Designing an antibody Fv against a DUF4143 protein

The target is a DUF4143 domain-containing protein from Lachnospiraceae.

Target sequence, whose residues carry no prefix: MSLLLVDKPSALLENAVAVYLKRRFGEEVYYFKSTQTGIDIDFFIPGEECAIQVAYSLETEEDRETKSLVSFAEKTKGIRRLIIVTNEGERTITKDGLTIEVIPAYKFILGAAF

Starting Fv, with heavy (H:) and light (L:) chains each numbered sequentially: VH: QVQLKESGPGLVAPSQSLSITCTVSGFSVRLSRVNWVRQPPGKGLEWLGMIRNQGDTFYNSALKSRLSISKDNSKSQVFLKMNSLHTDDTARYYCARMLGFFLDYWGQGTTLTVSS VL: DIQMTQSPASLSASVGETVTITCRASGNLENRLAWYQQKQGKSPQLLVYYASRLEDGVPSRFSGSGSGTQYSLKINSLQPEDFGSYYCQHSDYYPTTFGGGTKLEIK

Predicted structure:
Amino acid sequence: MSLLLVDKPSALLENAVAVYLKRRFGEEVYYFKSTQTGIDIDFFIPGEECAIQVAYSLETEEDRETKSLVSFAEKTKGIRRLIIVTNEGERTITKDGLTIEVIPAYKFILGAAF
Amino acid sequence: QVQLKESGPGLVAPSQSLSITCTVSGFSVRLSRVNWVRQPPGKGLEWLGMIRNQGDTFYNSALKSRLSISKDNSKSQVFLKMNSLHTDDTARYYCARMLGFFLDYWGQGTTLTVSS
Amino acid sequence: DIQMTQSPASLSASVGETVTITCRASGNLENRLAWYQQKQGKSPQLLVYYASRLEDGVPSRFSGSGSGTQYSLKINSLQPEDFGSYYCQHSDYYPTTFGGGTKLEIK
């Protein structure tokens, strides 16, 4: 039960993003959870060629989140956009020749990426 | 396989209205953002406006009073209407798909000449 | 309101030369900057997005660079098919803003 309290800020942020994406794209928002590879992609929008991770903070999670996005993009055709939605911070990250946008949640849910 | 194609009247008199249709294939208009851009002869690119998947529209502020963008999802068509034409509206008109902030696919464009 | 200044407005160069086109912005673009090539009589085509990432099928002699308010497109070893017009573009999703363009002509 204590693990649920540790994850609560990230779960709340992910829910806010999910509500926004569902409103914009309806049934064309996908969730990918793979126990076989350990790669979890929070949201995938094929029509925008976009994979999205939600991370409350990137201070300790950046390597994991960026690796997941790059791995997904390498295995999935038609991915040109990689996004991390965070609580704060705005920048771009280059990893393995791919560009990842870091967008704060408040801008993202106001439509900053779509 | 993604394609956009503009069709319009070619020649229109001043003070009349323009209607241009963008017909698309290879992607869903319902789920996508489409922009209109024009280019006067020998000049640069001018953004006119955008329609988003939900049907909301955004316009170049200098032209907003004369522009209307709409769409028909079932026909895979996006429409540009411009009222009160002047000879300065003579240009090639493009529709383009927007992915993120960039325009990854463009139609071939259609030329509008505004002349009496 | 981001204002974009593209330079030079025109440029003459020979096949085999290297050229650089610049785009300056009135505010930080956060690398939301794209470059387009328009060959004579054709529609624009995307070359570069996110300032430095080449669109698929674009030759590696093209490269984009820059950050913040200053961005560049470099074309190494010009080929005959590279002559035409080039535009930078920014958007915070709307409005979309184009640079004034650069016409690249054979010398």

Every structure and every effect on binding described here comes from computation, not experiment.

1. In this model, H:N53G + H:L99F + L:R53Y appears to leave the starting binder far worse at binding. Beforehand, H:N53 hydrogen-bonds to R24, H:L99 rests against E48, E49 and R81, and L:R53 touches L98. Glycine removes a bonding side chain and phenylalanine may crowd its site, but the candidate has no reliable pose to confirm either cause.

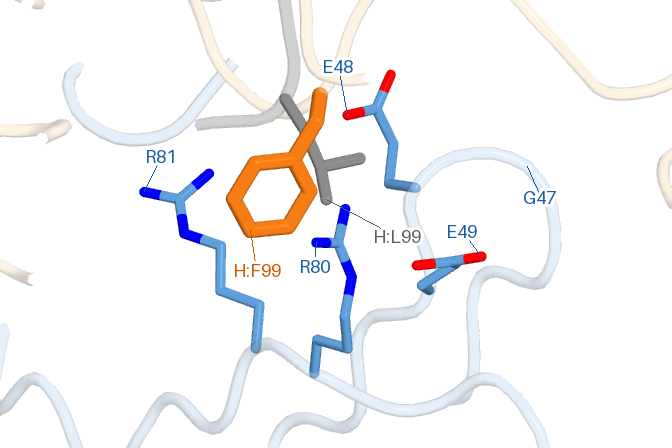
H:L99F near E48, E49 and R81, with the old side chain gray, the new one orange and target residues blue. In every panel, a dashed line is a polar contact in that particular model; the text goes by what most predictions agree on, which may be fewer bonds.

2. For this binder, H:F101H + L:R53Q is predicted to help binding. L:Q53 keeps the L98 contact and adds a hydrogen bond to the T99 backbone, which suits a neutral amide. Neither residue at H:101 steadily touches the target. Elsewhere, L:E30 gains hydrogen bonds to T92, and L:R32 no longer sits near the like-charged K107. This becomes the running best.

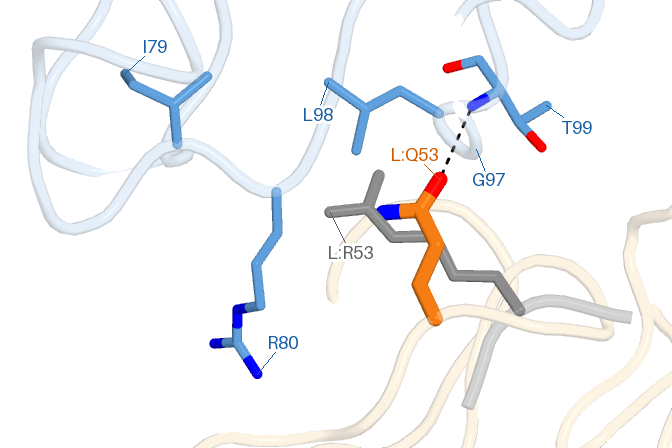
L:R53Q beside G97, L98 and T99.

3. The candidate is H:R33Y + H:N53S + H:G100N + L:Y93F. Predicted outcome: a large loss of affinity. Tyrosine cannot replace the salt bridge from H:R33 to E48, and serine may fall short of R24. H:G100 lies by R81 and L:Y93 against A112, so those swaps could also matter. No dependable pose emerges.

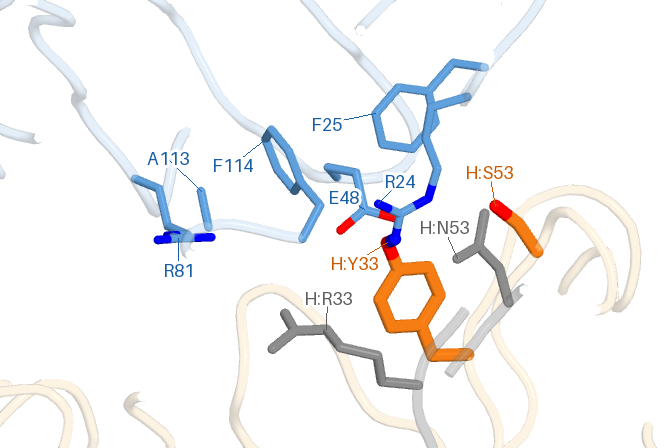
H:R33Y + H:N53S with R24, E48, R81 and F114.

4. The expected effect of H:R97D + H:D104H + L:E30R is much weaker binding. Aspartate at H:97 might relieve repulsion from R80, but the other swaps remove the H:D104 salt bridge to R80 and the glutamate that bonds to T92. The new contacts are too uncertain to read.

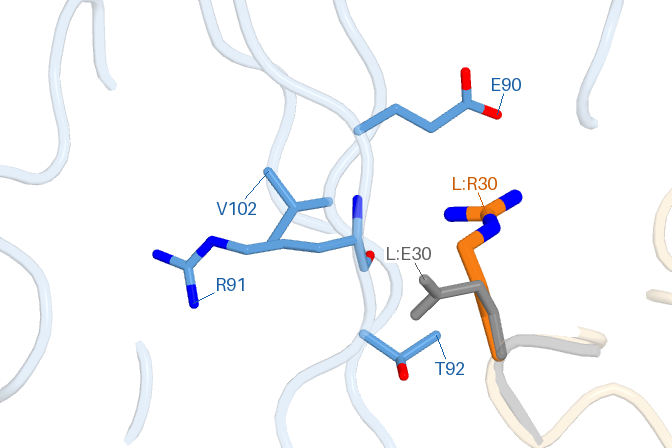
L:E30R overlaid on the earlier pose, near E90, R91 and T92.

5. Modelled binding by the H:L99D + L:Y50R + L:S52N + L:Y93H variant falls far behind that of the running best. Its placement is unresolved, but aspartate at H:99 would face the acidic E48 and E49, inviting repulsion. It also gives up L:Y50, which lies against T99 and E101 and hydrogen-bonds to the latter.

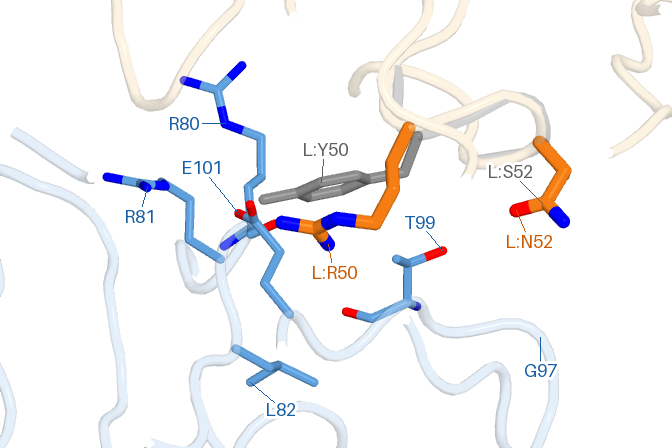
L:Y50R + L:S52N overlaid on the earlier pose, near R81, T99 and E101.

6. Were the binder to take on H:G100P + L:Y93G, the predicted result would be a large loss of binding. H:G100 only grazes R81, but proline could distort CDR-H3 by restricting its backbone. Glycine at L:93 removes the ring resting on A112. Without a trustworthy pose, both explanations remain inferences.

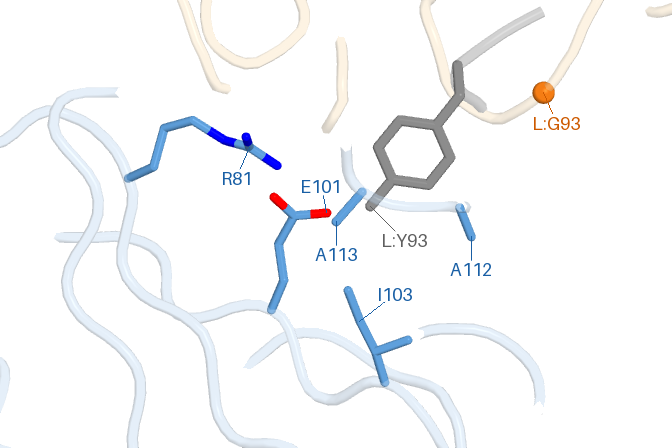
L:Y93G overlaid on the earlier pose, near A112 and A113.

7. In this model, H:R52K + H:Q54I + H:L99I + L:N31V appears to leave the binder better at binding. Glancing contacts give way to steady ones: H:K52 hydrogen-bonds to the backbones of G111 and F114, H:I54 leans on R24, and L:V31 meets T92. H:I99 stays against E48 and trades E49 and R80 for R81. Branched aliphatic groups plausibly suit the carbon-rich parts of these polar side chains. All four swaps carry forward.

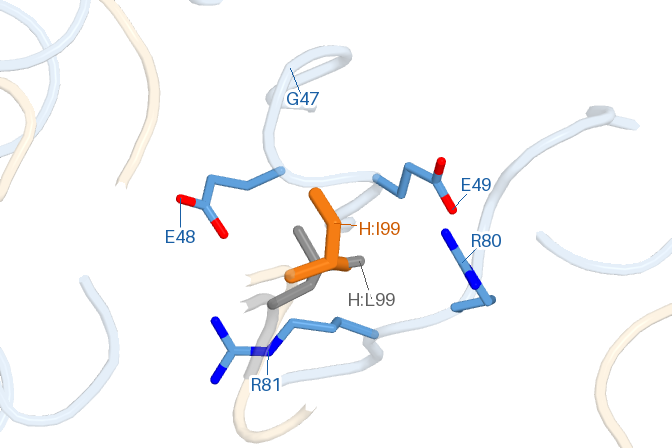
H:L99I with E48, E49, R80 and R81.

8. For this binder, H:L31F + H:G100I is predicted to hinder binding severely. H:L31 fits against F25 and E28, while H:G100 skims E48 and R81. Both swaps add bulk where there may be little room, though the model cannot place this candidate reliably.

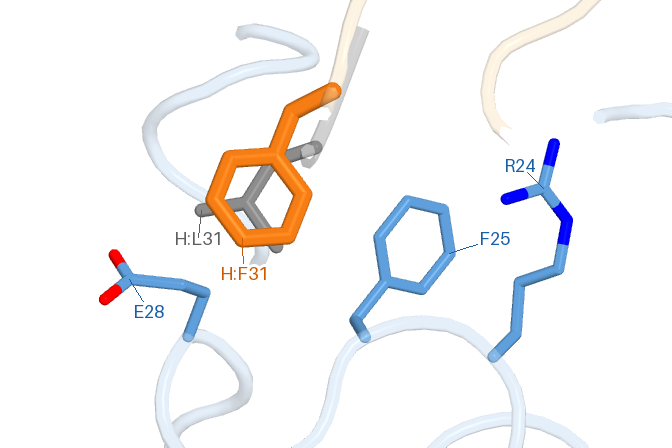
H:L31F beside R24, F25 and E28.

9. The candidate is H:R33N + H:K52W. Predicted outcome: a steep drop in affinity. Asparagine forfeits the salt bridge to E48, and tryptophan replaces the slim, flexible donor that reaches the G111 and F114 backbones. Either loss could explain why no settled pose appears.

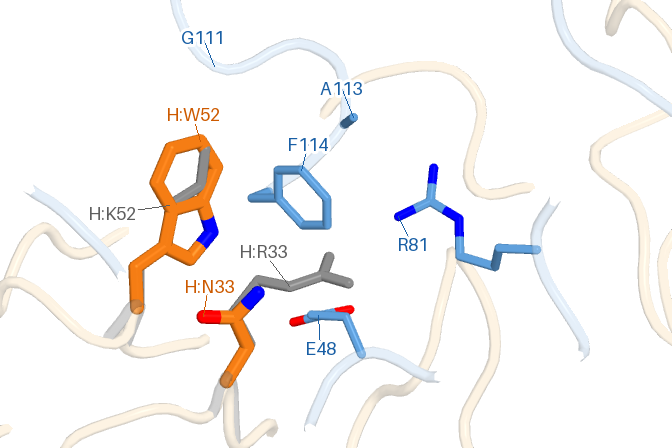
H:R33N + H:K52W overlaid on the earlier pose, near E48, G111 and F114.

10. The expected effect of H:R30K + H:G100S + L:Y49L + L:Y50A is that binding gets much weaker. H:R30 has no steady contact to lose, whereas L:Y49 lies against R80 and L:Y50 covers T99 and E101. Removing both rings is a plausible cause, but the pose is uncertain and serine at H:100 may contribute.

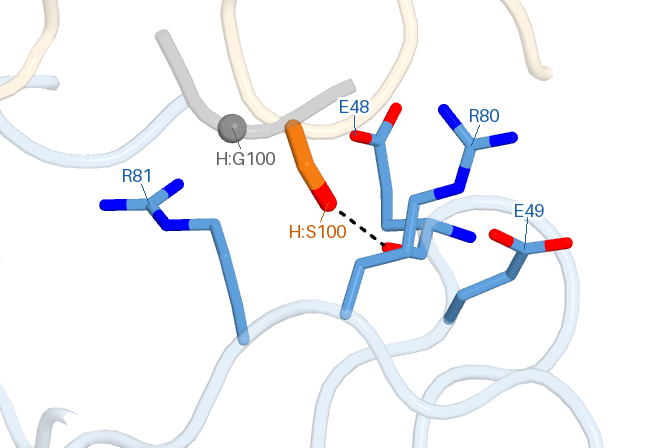
H:G100S with E48, E49, R80 and R81.

11. Computed binding by the H:R33P + L:Y49W variant trails that of the running best by a wide margin. Proline only brushes E48, losing the salt bridge and the F114 contact, while L:W49 still meets R80. That points toward H:R33P without isolating it. New contacts, including a salt bridge from H:D56 to R24, do not compensate.

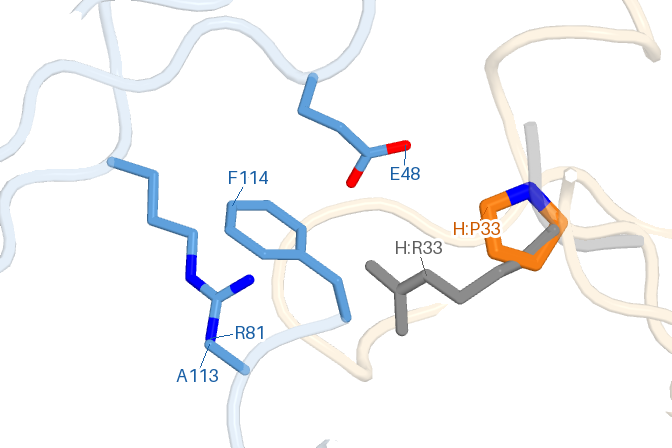
H:R33P beside E48, R81 and F114.

12. Were the binder to take on H:I99G + L:Y93R, predicted binding would fall sharply. H:G99 loses the packing against E48 and R81 and scarcely reaches R80. L:R93 leaves A112 and finds no steady partner. Although H:H101 and L:Y50 now meet R81, the lost nonpolar contact seems to matter more.

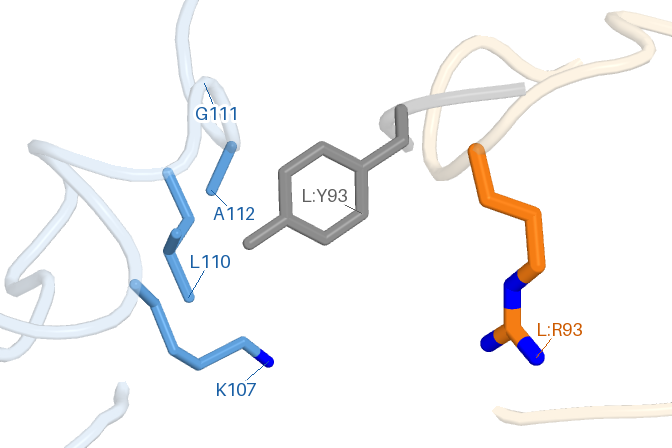
L:Y93R near K107, G111 and A112.

13. In this model, H:N53T + H:F102E + L:S91A appears to improve binding. H:E102 forms a salt bridge with R80 where phenylalanine had no steady contact, a plausible source of the gain. H:T53 stays against R24 without the former backbone hydrogen bond, and L:91 remains out of steady contact. H:D56 also pairs with R24, and H:R97 and H:D104 shed their like-charge encounters with R80 and E49. This becomes the running best.

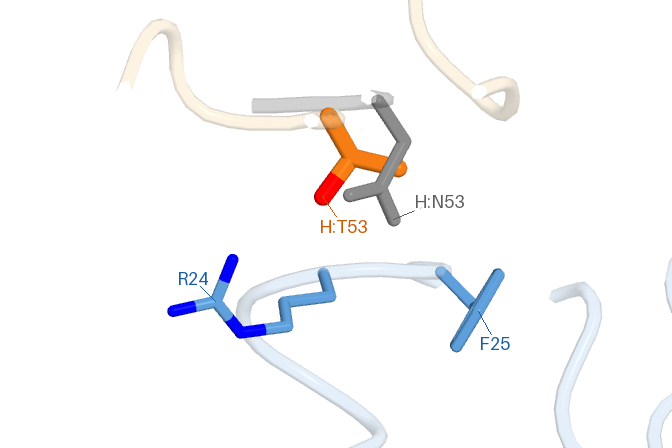
H:N53T beside R24 and F25.

14. For this binder, H:D104N + L:E30D + L:R32F is predicted to hinder binding greatly. L:E30 hydrogen-bonds to T92, which the shorter aspartate might struggle to reach. In the running best, H:D104 has no steady contact and L:R32 only grazes E90 and E101. The candidate yields no credible pose.

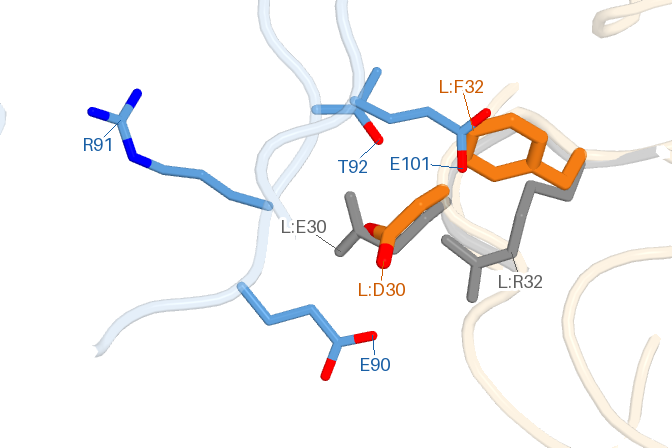
L:E30D + L:R32F overlaid on the earlier pose, near E90, T92 and E101.

15. The candidate is H:D104N + L:R32F. Predicted outcome: a large loss of affinity, again with an unresolved pose. This pair is therefore damaging even with L:E30 intact. The sparse contacts do not explain why, though L:R32 may offer longer-range attraction to E90 and E101.

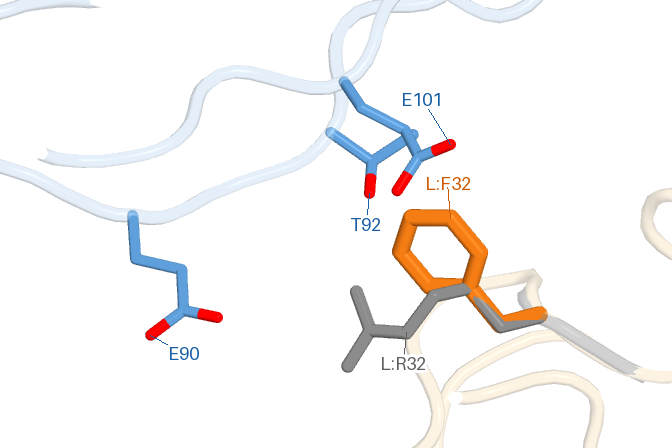
L:R32F overlaid on the earlier pose, near E90, T92 and E101.

16. The expected effect of H:I54P + H:D56K + L:Y49L + L:Y50D is far weaker binding. H:I54 rests on R23 and R24, H:D56 pairs with R24, and the tyrosines cover R80, R81, T99 and E101. No firm pose results, but the swaps would probably disrupt this packing and set like charges against R24 and E101.

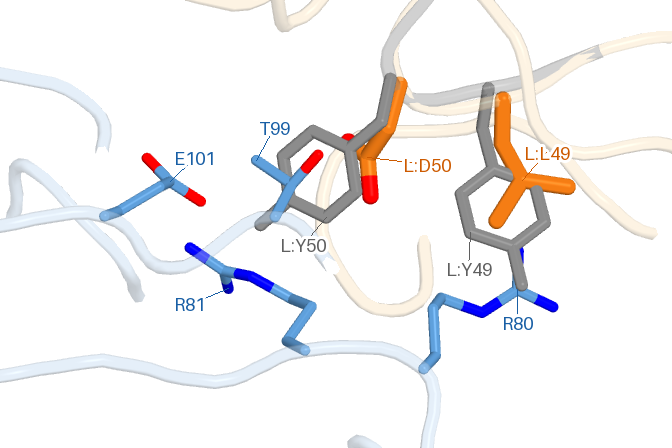
L:Y49L + L:Y50D overlaid on the earlier pose, near R80, R81, T99 and E101.

17. Modelled binding by the H:K52N + L:V31S + L:R32K + L:Y49D variant lags far behind that of the running best. H:N52 bonds to the backbone of F114 instead of G111, L:S31 loses T92, and L:D49 misses R80 despite its complementary charge. The H:D56 bridge to R24 also goes. L:K32 gains salt bridges to E90 and E101, apparently too little to offset these losses.

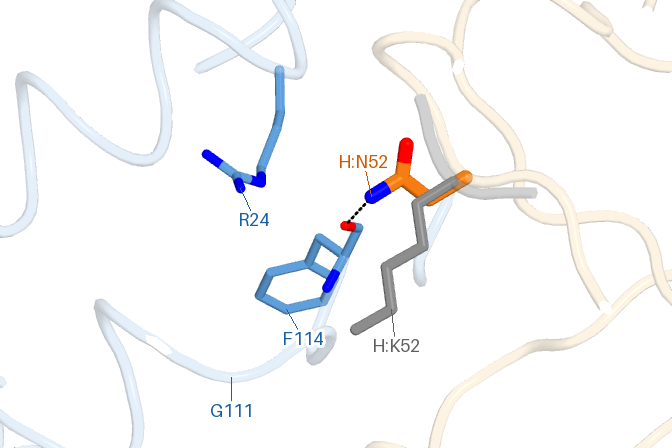
H:K52N with R24, G111 and F114.

The best design overall is candidate 13, predicted to bind far better than the start and modelled with a confident interface. It carries H:R52K + H:N53T + H:Q54I + H:L99I + H:F101H + H:F102E + L:N31V + L:R53Q + L:S91A.

Final sequence: VH: QVQLKESGPGLVAPSQSLSITCTVSGFSVRLSRVNWVRQPPGKGLEWLGMIKTIGDTFYNSALKSRLSISKDNSKSQVFLKMNSLHTDDTARYYCARMIGHELDYWGQGTTLTVSS VL: DIQMTQSPASLSASVGETVTITCRASGNLEVRLAWYQQKQGKSPQLLVYYASQLEDGVPSRFSGSGSGTQYSLKINSLQPEDFGSYYCQHADYYPTTFGGGTKLEIK

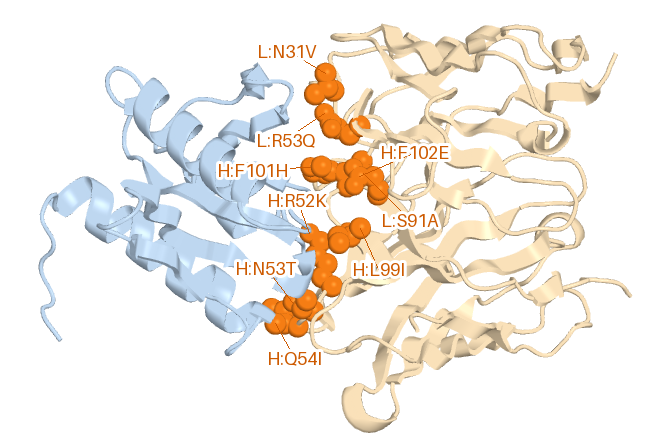
The final complex, with the target pale blue, the binder pale orange and side chains that differ from the start as orange spheres.

The predictions favor a binder that matches this target's charges while packing closely around them. Because the swaps come in groups, each positional preference is an inference. The charge pairs are H:R33 with E48, H:D56 with R24, and H:E102 and L:E55 with R80. Aliphatic side chains suit H:31 against F25 and E28, H:54 against R23 and R24, H:99 against E48, E49 and R80, and L:31 against T92. Tyrosines suit L:49 on R80, L:50 across R81, T99 and E101, and L:93 on G111 and A112.

Hydrogen bonds complete the modelled interface: H:K52 to the G111 backbone, H:H101 to R81 and E101, L:E30 to T92, and L:Q53 to the G97 backbone. Glycine appears preferable at H:100, where the binder's own backbone bonds to E48.

The predictions argue against replacing H:R33, H:G100 or those tyrosines, shrinking H:99 to glycine, and introducing like charges beside R24, E48 or E101. They also disfavor neutralizing H:D104 and L:R32 together, even though neither makes a steady contact in the final model.